Biochemist: The target is a bacterial protein, a WXG100 family type VII secretion target.

Its sequence is: MAQAIMDPEEVRRFAKELKRFNDDVQTKASALQARFSALSATWQDQEHEKFAEEFITTMKVIKKFTEISEKHTPFLLRKAQRIEEYLDQR

The starting antibody Fv, numbered sequentially along each chain, is: VH: QVQLVESGGGVVQPGRSLRLSCAASGFTFSHNDMHWVRQAPGKGLEWVAVILATGTPLYSVDSVKGRFTISRDNSKNTLFLQMNSLRAEDTAVYYCAKQNKFNFGGLDMDVWGQGTTVTVSS VL: QSVLTQPPSVSAAPGQKVTISCSGSSSKLIRAIFSWYQQLPGTAPKLLIYDDDKRPSGIPDRFSGSKSGTSTTLGITGLQTGDEADYYCGTLDLFTGKRVFGGGTKLTVL

Co-folded model of the target and the binder:
């Protein structure tokens, strides 16, 4: 068949990769936050305060990304299912 | 469903030890930071310790850090609190709580157990 | 000592609105992210508000959170007798990595 409809297996593969990437980002961000907190125990000047504010802002952006990605994984899996059902009815 | 069940509480004399356990189910335990929070009779919530998904522990105060050890066994989905040199002021209900893995910039203890009671008295 | 200060108690009649304050004592809390917990009598705490103003699934929208500076406020509208509980604010101190709870507020519904 010519390339008229999206391949549901490619959509599922992307959804799984996105989920794995999202989980990995969260794990690494959590670990980095813990290391920053440990660093903050002995670093207590105005440069630390400025960096901490920027770090918190960055963490919020990363958190927003992971929230958006979390919502897309089930959407993509559901879309692949609907495409597969359509193809099976042809 | 996500569930946490604490055990290991009891009545002990000062200076003795107890080990608390928290059995987890319904989620990927190894991906979540896990907490112990205690509540003395008639008092508020007091954070005791966290163990990160990476295995790194953090403790609320130095006196707890020297007497208590938080640990986890990811193969058994179990969180532990080893409490040594117990004192009367450690008398409390001890809760385990799960940190939401998607909230690494804030505090989000989204699932709590029902607690296990530790009483330290003569 | 707690860095988060709550009134020890508040009260209001059924159907009324109440607010519970949680005041941070340090300017380092200006970027903190707050959560709120409800503890019904004889039960474990339950997450009520996260990320300053978000509700977990199953929490009715008559519960609300807001943040101003280093302080956060829990709002409850349409009070019901079943809302009688202790309420705690909490935060992660990103400077120390420590988790902090407020002292708690007992809500009485008269």
């Amino acid at each position: 068949m010519a390339q008229a409809i999206m391949d549901p297996e490619e959509v599922r593969r992307f959804a799984k990769e996105l989920k794995r990437f999202n989980d990995d980002v969260q794990t690494k961000a959590s670990a980095l936050q813990a290391r920053f907190s440990a660093l903050s125990a002995t670093w207590q000047d105005q440069e630390h305060e400025k960096f901490a504010e920027e770090f918190i802002t960055t963490m919020k952006v990363i958190k927003k990304f992971t929230e958006i990605s979390e919502k897309h994984t089930p959407f993509l899996l559901r879309k692949a299912q609907r495409i597969e059902e359509y193809l099976d009815q042809r | 469903q996500v569930q946490l069940v604490e055990s290991g509480g009891g009545v002990v004399q000062p200076g003795r030890s107890l080990r608390l356990s928290c059995a987890a189910s319904g989620f990927t335990f190894s991906h979540n930071d896990m907490h112990w929070v205690r509540q003395a009779p008639g008092k508020g919530l007091e954070w005791v310790a966290v163990i990160l998904a990476t295995g790194t522990p953090l403790y609320s105060v130095d006196s707890v850090k020297g007497r208590f050890t938080i640990s986890r066994d990811n193969s058994k989905n179990t969180l532990f609190l080893q409490m040594n040199s117990l004192r009367a002021e450690d008398t409390a209900v001890y809760y385990c709580a799960k940190q939401n893995k998607f909230n690494f910039g804030g505090l989000d203890m989204d699932v709590w157990g029902q607690g296990t009671t530790v009483t330290v008295s003569s | 000592q707690s860095v988060l200060t709550q009134p020890p108690s508040v009260s209001a009649a059924p159907g009324q609105k109440v607010t519970i304050s949680c005041s941070g004592s340090s300017s380092k809390l200006i970027r903190a992210i707050f959560s709120w917990y409800q503890q019904l009598p004889g039960t474990a705490p339950k997450l009520l508000i996260y990320d300053d103003d978000k509700r977990p699934s199953g929490i009715p929208d008559r519960f609300s959170g807001s943040k101003s500076g280093t302080s956060t406020t829990l709002g409850i509208t349409g009070l019901q007798t079943g809302d009688e509980a202790d309420y705690y604010c909490g935060t992660l101190d990103l400077f120390t990595g420590k988790r902090v709870f407020g002292g708690g507020t007992k809500l009485t519904v008269l």

Structural biologist: Every structure and binding change here is a computed prediction, not a measurement.

Biochemist: In round one, what do heavy-chain Lys101Leu and Phe102Gly do to affinity?

Structural biologist: They are predicted to lower it, so the start remains the incumbent, our best design so far. Lys101 forms a salt bridge with target Asp23, despite the target's Lys19 nearby, and Phe102 rests against target Gln26 and Glu70. The variant cannot be placed reliably, but losing the charge, the ring or both probably hurts.

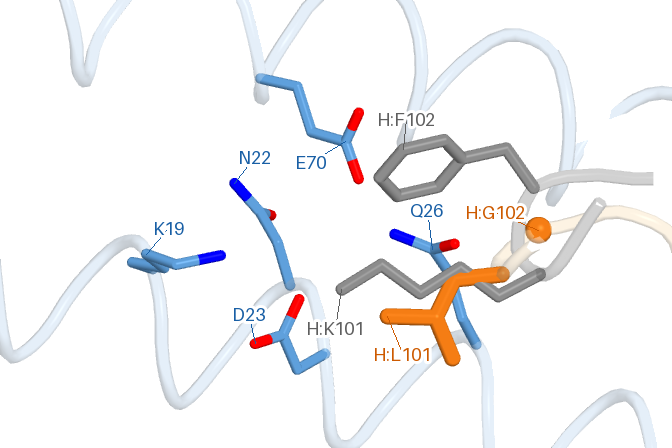
Heavy-chain Lys101Leu and Phe102Gly near target Asp23, Gln26 and Glu70, with old side chains gray, new ones orange and target residues blue. Each close-up shows one of several predicted models, with close polar atoms joined by dashes; the description keeps to bonds found in a majority of the models.

Biochemist: Would a variant with heavy-chain Leu52Arg and Asn103Phe outcompete the incumbent?

Structural biologist: No, it is expected to lose. Leu52 lies against target Ala34, and Asn103 against target Lys63. Both replacements are bulkier and might crowd the interface, though no dependable binding geometry emerges to check that.

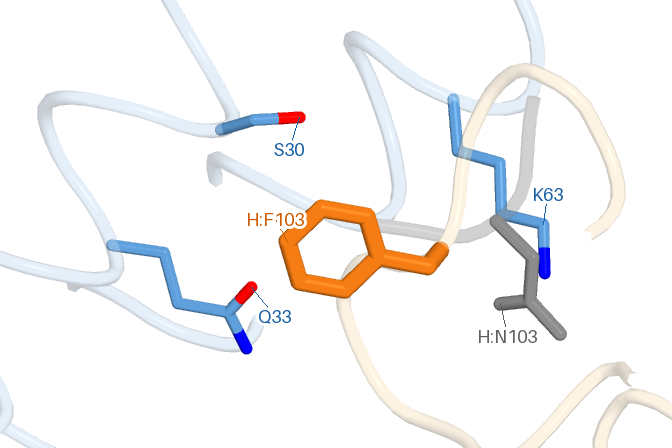
Heavy-chain Asn103Phe with target Ser30, Gln33 and Lys63.

Biochemist: Say what heavy-chain Gly105Leu and light-chain Arg31Leu do to the interaction.

Structural biologist: They tighten the modelled interaction greatly, and both carry forward. Gly105 only grazes target Gln33, whereas Leu105 nestles against target Gln33, Met59, Lys60 and Lys63, although heavy-chain Phe104 loses Met59. Light-chain Leu31 keeps arginine's contact with target Ile56, adding Glu53 and a backbone hydrogen bond with Lys60. Leucine plausibly fills space along the nonpolar stretches of these side chains, but the edits share the credit.

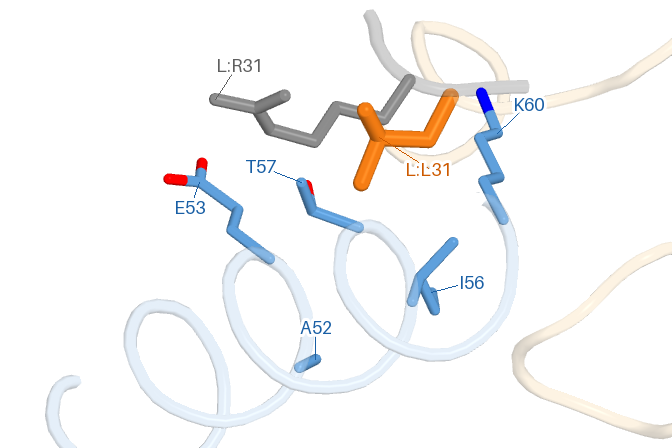
Light-chain Arg31Leu with target Glu53, Ile56 and Lys60.

Biochemist: Describe the change in predicted affinity from heavy-chain Leu52Arg and Phe102Asn.

Structural biologist: Predicted affinity falls, and the incumbent stays. Arg52 reaches target Ala31, where leucine now only skims the surface. Asn102 hydrogen-bonds to target Gln26 and Glu70, replacing the ring's packing against those residues and Glu67. Elsewhere, a salt bridge forms, but hydrogen bonds to target Ser30 and Lys63 disappear. The new contacts apparently do not repay the losses.

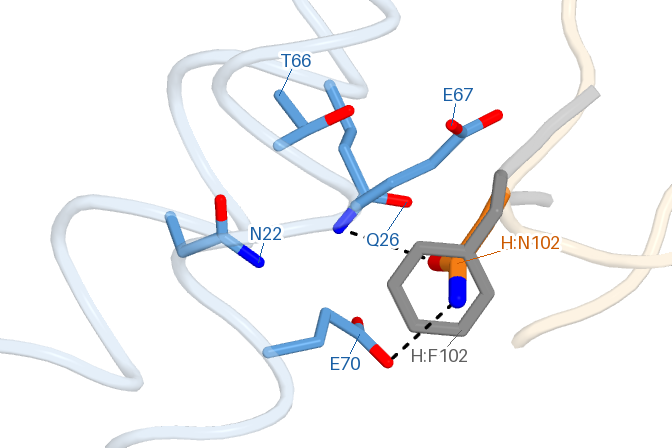
Heavy-chain Phe102Asn with target Gln26, Glu67 and Glu70.

Biochemist: Is a variant with heavy-chain Asp33Tyr and Thr54Val going to bind worse?

Structural biologist: Yes, far worse in the prediction. Yet Tyr33 hydrogen-bonds to target Ser30 as aspartate does, and Val54, like threonine, only brushes target Thr27. These contacts don't explain the drop.

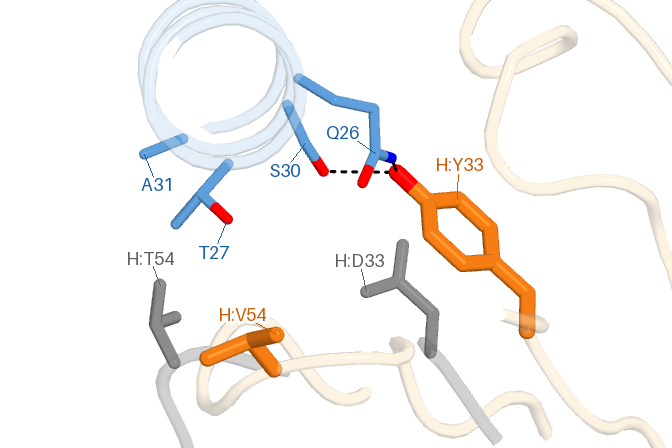
Heavy-chain Asp33Tyr and Thr54Val with target Thr27, Ser30 and Ala31.

Biochemist: What do light-chain Asp51Gln and Asp93Asn do to affinity?

Structural biologist: They lower the computed affinity. Gln51 hydrogen-bonds to target Lys63 and Glu67, avoiding aspartate's repulsion from Glu67 but giving up its salt bridge with Lys63. Heavy-chain Asn103 also loses its hydrogen bond to that lysine. Light-chain position 93 hardly meets target Ser37 either way, so I suspect the losses around Lys63.

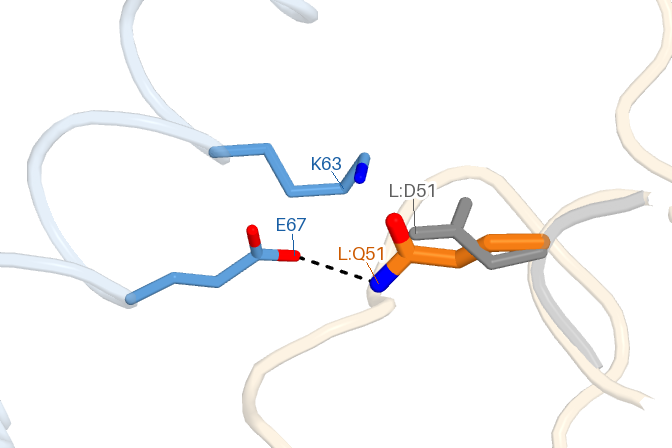
Light-chain Asp51Gln with target Lys63 and Glu67.

Biochemist: Would a variant with light-chain Phe95His and Gly97Thr outcompete the incumbent?

Structural biologist: No, the prediction has it losing. Thr97 gains packing against target Ala34 and Ser37. However, Phe95 sits against target His48, Ala52 and Ile56, while His95 makes only glancing contacts. A smaller, more polar ring may suit that largely nonpolar patch poorly.

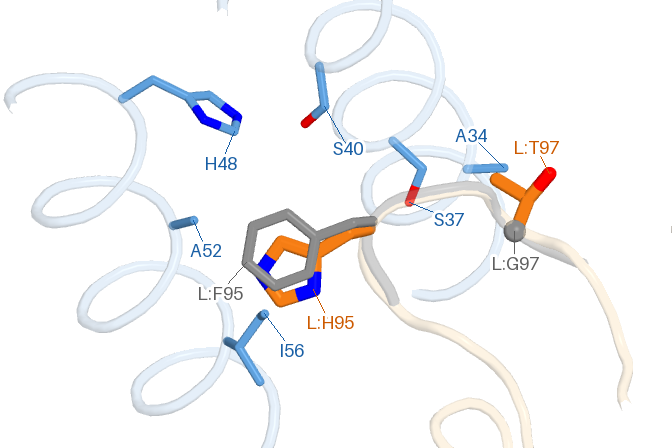
Light-chain Phe95His and Gly97Thr with target Ser37, His48, Ala52 and Ile56.

Biochemist: Say what heavy-chain Asp33Phe and light-chain Leu94Arg do to the interaction.

Structural biologist: They are predicted to loosen it severely. Phenylalanine cannot reproduce Asp33's side-chain hydrogen bond to target Ser30, and arginine brings a charge where Leu94 fits against target Gln33 and Ile56. Either could hurt, but the variant's placement is too uncertain to tell.

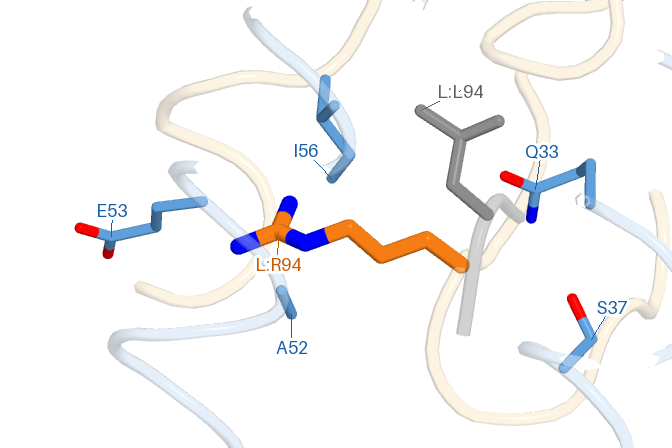
Light-chain Leu94Arg with target Gln33, Ser37 and Ile56.

Biochemist: How does predicted affinity change with heavy-chain Lys101His and Leu105Tyr?

Structural biologist: It falls steeply, with no trustworthy bound arrangement. Mostly neutral histidine would probably forfeit the salt bridge to target Asp23, and tyrosine may be too large for leucine's place beside target Met59 and Lys60.

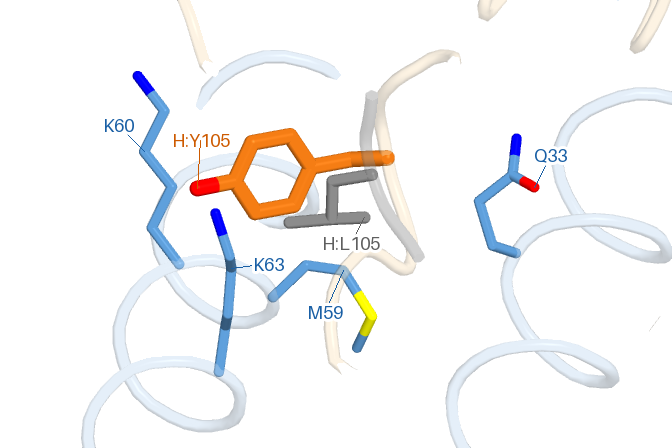
Heavy-chain Leu105Tyr with target Gln33, Met59, Lys60 and Lys63.

Biochemist: Will a variant with heavy-chain Phe102Ser and Phe104Glu bind worse?

Structural biologist: Yes, it is expected to bind much worse. In the incumbent, Phe104 lies among target Ala29, Ser30, Ile62 and Lys63. Burying a carboxylate there could be costly, and serine offers little of Phe102's packing surface. That is inference, since the variant's position is unresolved.

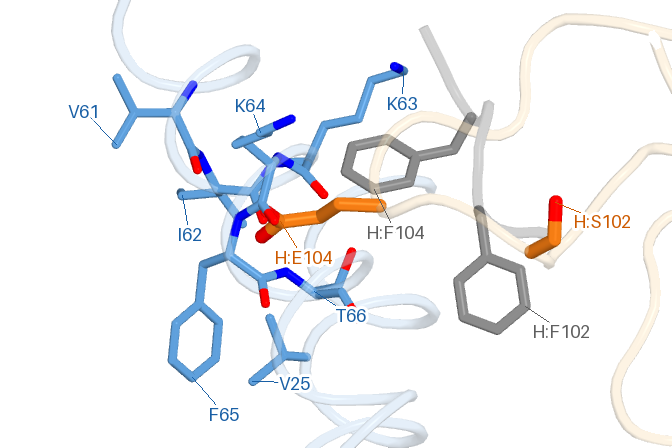
Heavy-chain Phe102Ser and Phe104Glu, overlaid on the incumbent's pose, with target Ile62, Lys63 and Thr66.

Biochemist: What do heavy-chain Phe104Arg and Leu105Arg do to affinity?

Structural biologist: They sharply lower predicted affinity. Both original hydrophobic residues touch target Lys63, and Leu105 also meets target Lys60. No convincing complex emerges, but arginines would plausibly disrupt that packing and repel the lysines.

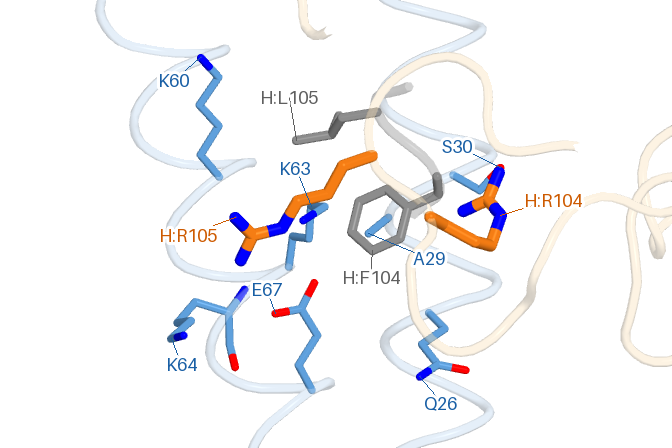
Heavy-chain Phe104Arg and Leu105Arg, overlaid on the incumbent's pose, with target Ser30, Lys60 and Lys63.

Biochemist: Would a variant with heavy-chain Phe102Lys and Asn103Tyr outcompete the incumbent?

Structural biologist: No, it is predicted to lose. Lys102 gains a salt bridge with target Glu70 but lacks the ring's contacts with target Gln26 and Glu67. Tyr103 only grazes target Lys63, to which asparagine hydrogen-bonds. Other contacts shift too, and the added charge pairing seems insufficient compensation.

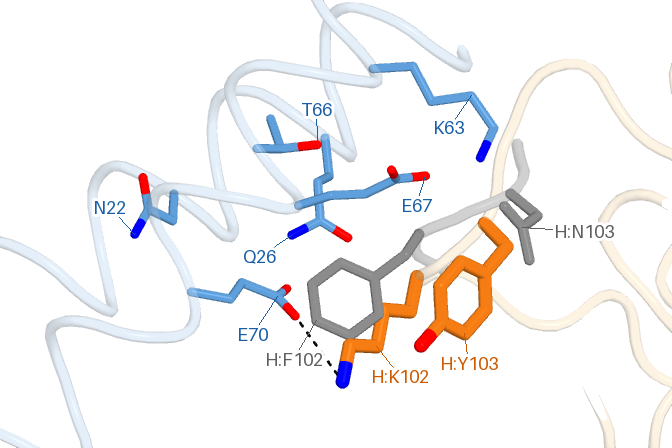
Heavy-chain Phe102Lys and Asn103Tyr with target Gln26, Lys63 and Glu70.

Biochemist: Say what light-chain Leu31Tyr and Leu94Arg do to the interaction.

Structural biologist: They greatly loosen the modelled interaction. Tyr31 keeps leucine's contacts and adds a hydrogen bond to target Glu53. Arg94 still lies against target Gln33 and Ile56, but puts positive charge near target Lys60. Repulsion would fit both rounds containing Leu94Arg, though neither isolates it.

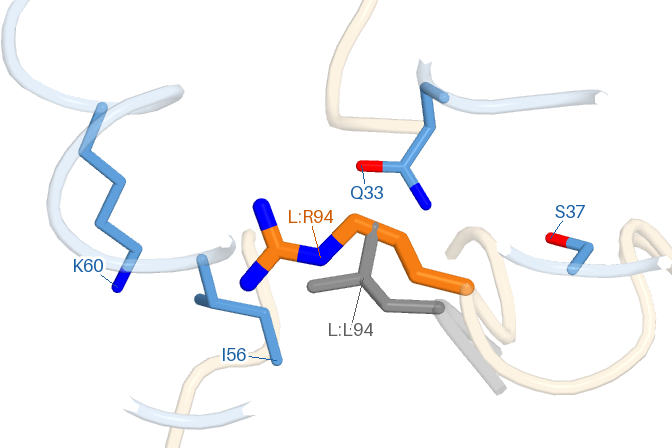
Light-chain Leu94Arg with target Gln33, Ile56 and Lys60.

Biochemist: Describe the change in predicted affinity from light-chain Ile30Arg and Gly97Ser.

Structural biologist: Predicted affinity rises, making this the incumbent. Ile30 has no consistent target contact, whereas Arg30 forms a salt bridge with target Glu53. Gly97 scarcely reaches target Ser37, whereas Ser97 hydrogen-bonds to it and to Gln33. Light-chain Leu94 loses its backbone hydrogen bond with that serine, but recruiting two nearly idle positions apparently outweighs this.

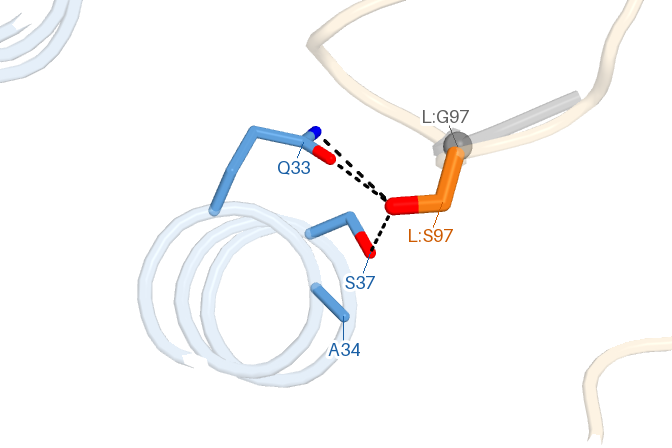
Light-chain Gly97Ser with target Gln33, Ala34 and Ser37.

Biochemist: Is a variant with heavy-chain Lys101Asp and Phe102His going to bind worse?

Structural biologist: Yes, predicted binding is far weaker, so neither edit is kept. Asp101 loses the salt bridge to target Asp23 and may repel it. His102 makes a backbone hydrogen bond with target Gln26 but loses phenylalanine's packing against target Gln26, Thr66 and Glu70.

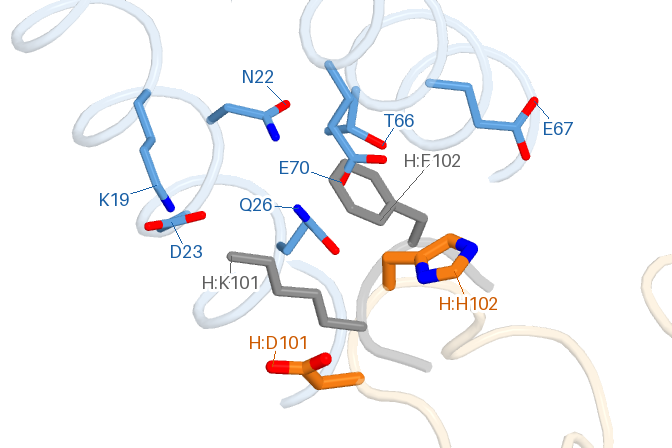
Heavy-chain Lys101Asp and Phe102His with target Asp23, Gln26, Thr66 and Glu70.

Biochemist: Which design comes out best overall?

Structural biologist: The one carrying heavy-chain Gly105Leu and light-chain Ile30Arg, Arg31Leu and Gly97Ser. It is predicted to bind far better than the start, with moderate confidence in its interface.

Its sequence is: VH: QVQLVESGGGVVQPGRSLRLSCAASGFTFSHNDMHWVRQAPGKGLEWVAVILATGTPLYSVDSVKGRFTISRDNSKNTLFLQMNSLRAEDTAVYYCAKQNKFNFLGLDMDVWGQGTTVTVSS VL: QSVLTQPPSVSAAPGQKVTISCSGSSSKLRLAIFSWYQQLPGTAPKLLIYDDDKRPSGIPDRFSGSKSGTSTTLGITGLQTGDEADYYCGTLDLFTSKRVFGGGTKLTVL

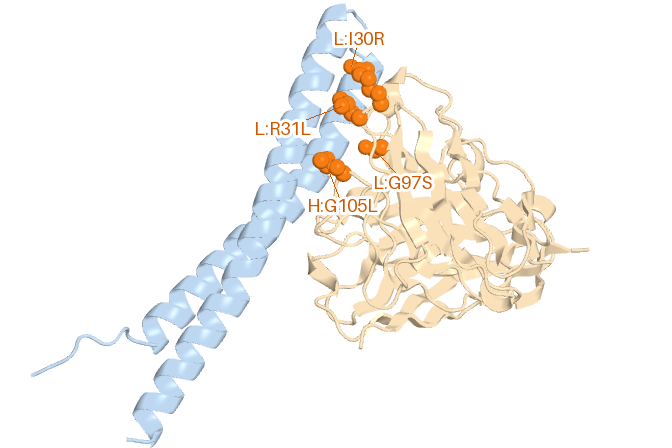
The whole final complex, with the target pale blue, the binder pale orange and side chains that differ from the start as orange spheres.

Biochemist: What does this target want from a binder?

Structural biologist: Every round pairs two edits, so individual preferences are inferences. The predictions favor hydrophobic packing against the target's helices. That means heavy-chain phenylalanines at 102 and 104, by target Gln26 and Ile62 respectively, and leucine at 105, by target Met59. Light-chain Leu31, Leu94 and Phe95 gather around target Ile56.

Around that packing, they favor complementary charges: heavy-chain Lys101 with target Asp23, light-chain Arg30 with target Glu53, and light-chain Asp51 with target Lys63. Small polar side chains supply hydrogen bonds, from heavy-chain Asp33 to target Ser30 and from light-chain Ser97 to target Gln33 and Ser37.

They disfavor trading the phenylalanines for polar or charged residues, removing those salt bridges, placing aromatic rings at heavy-chain 33, 103 or 105, and putting arginine into packed positions beside target Lys60 and Lys63.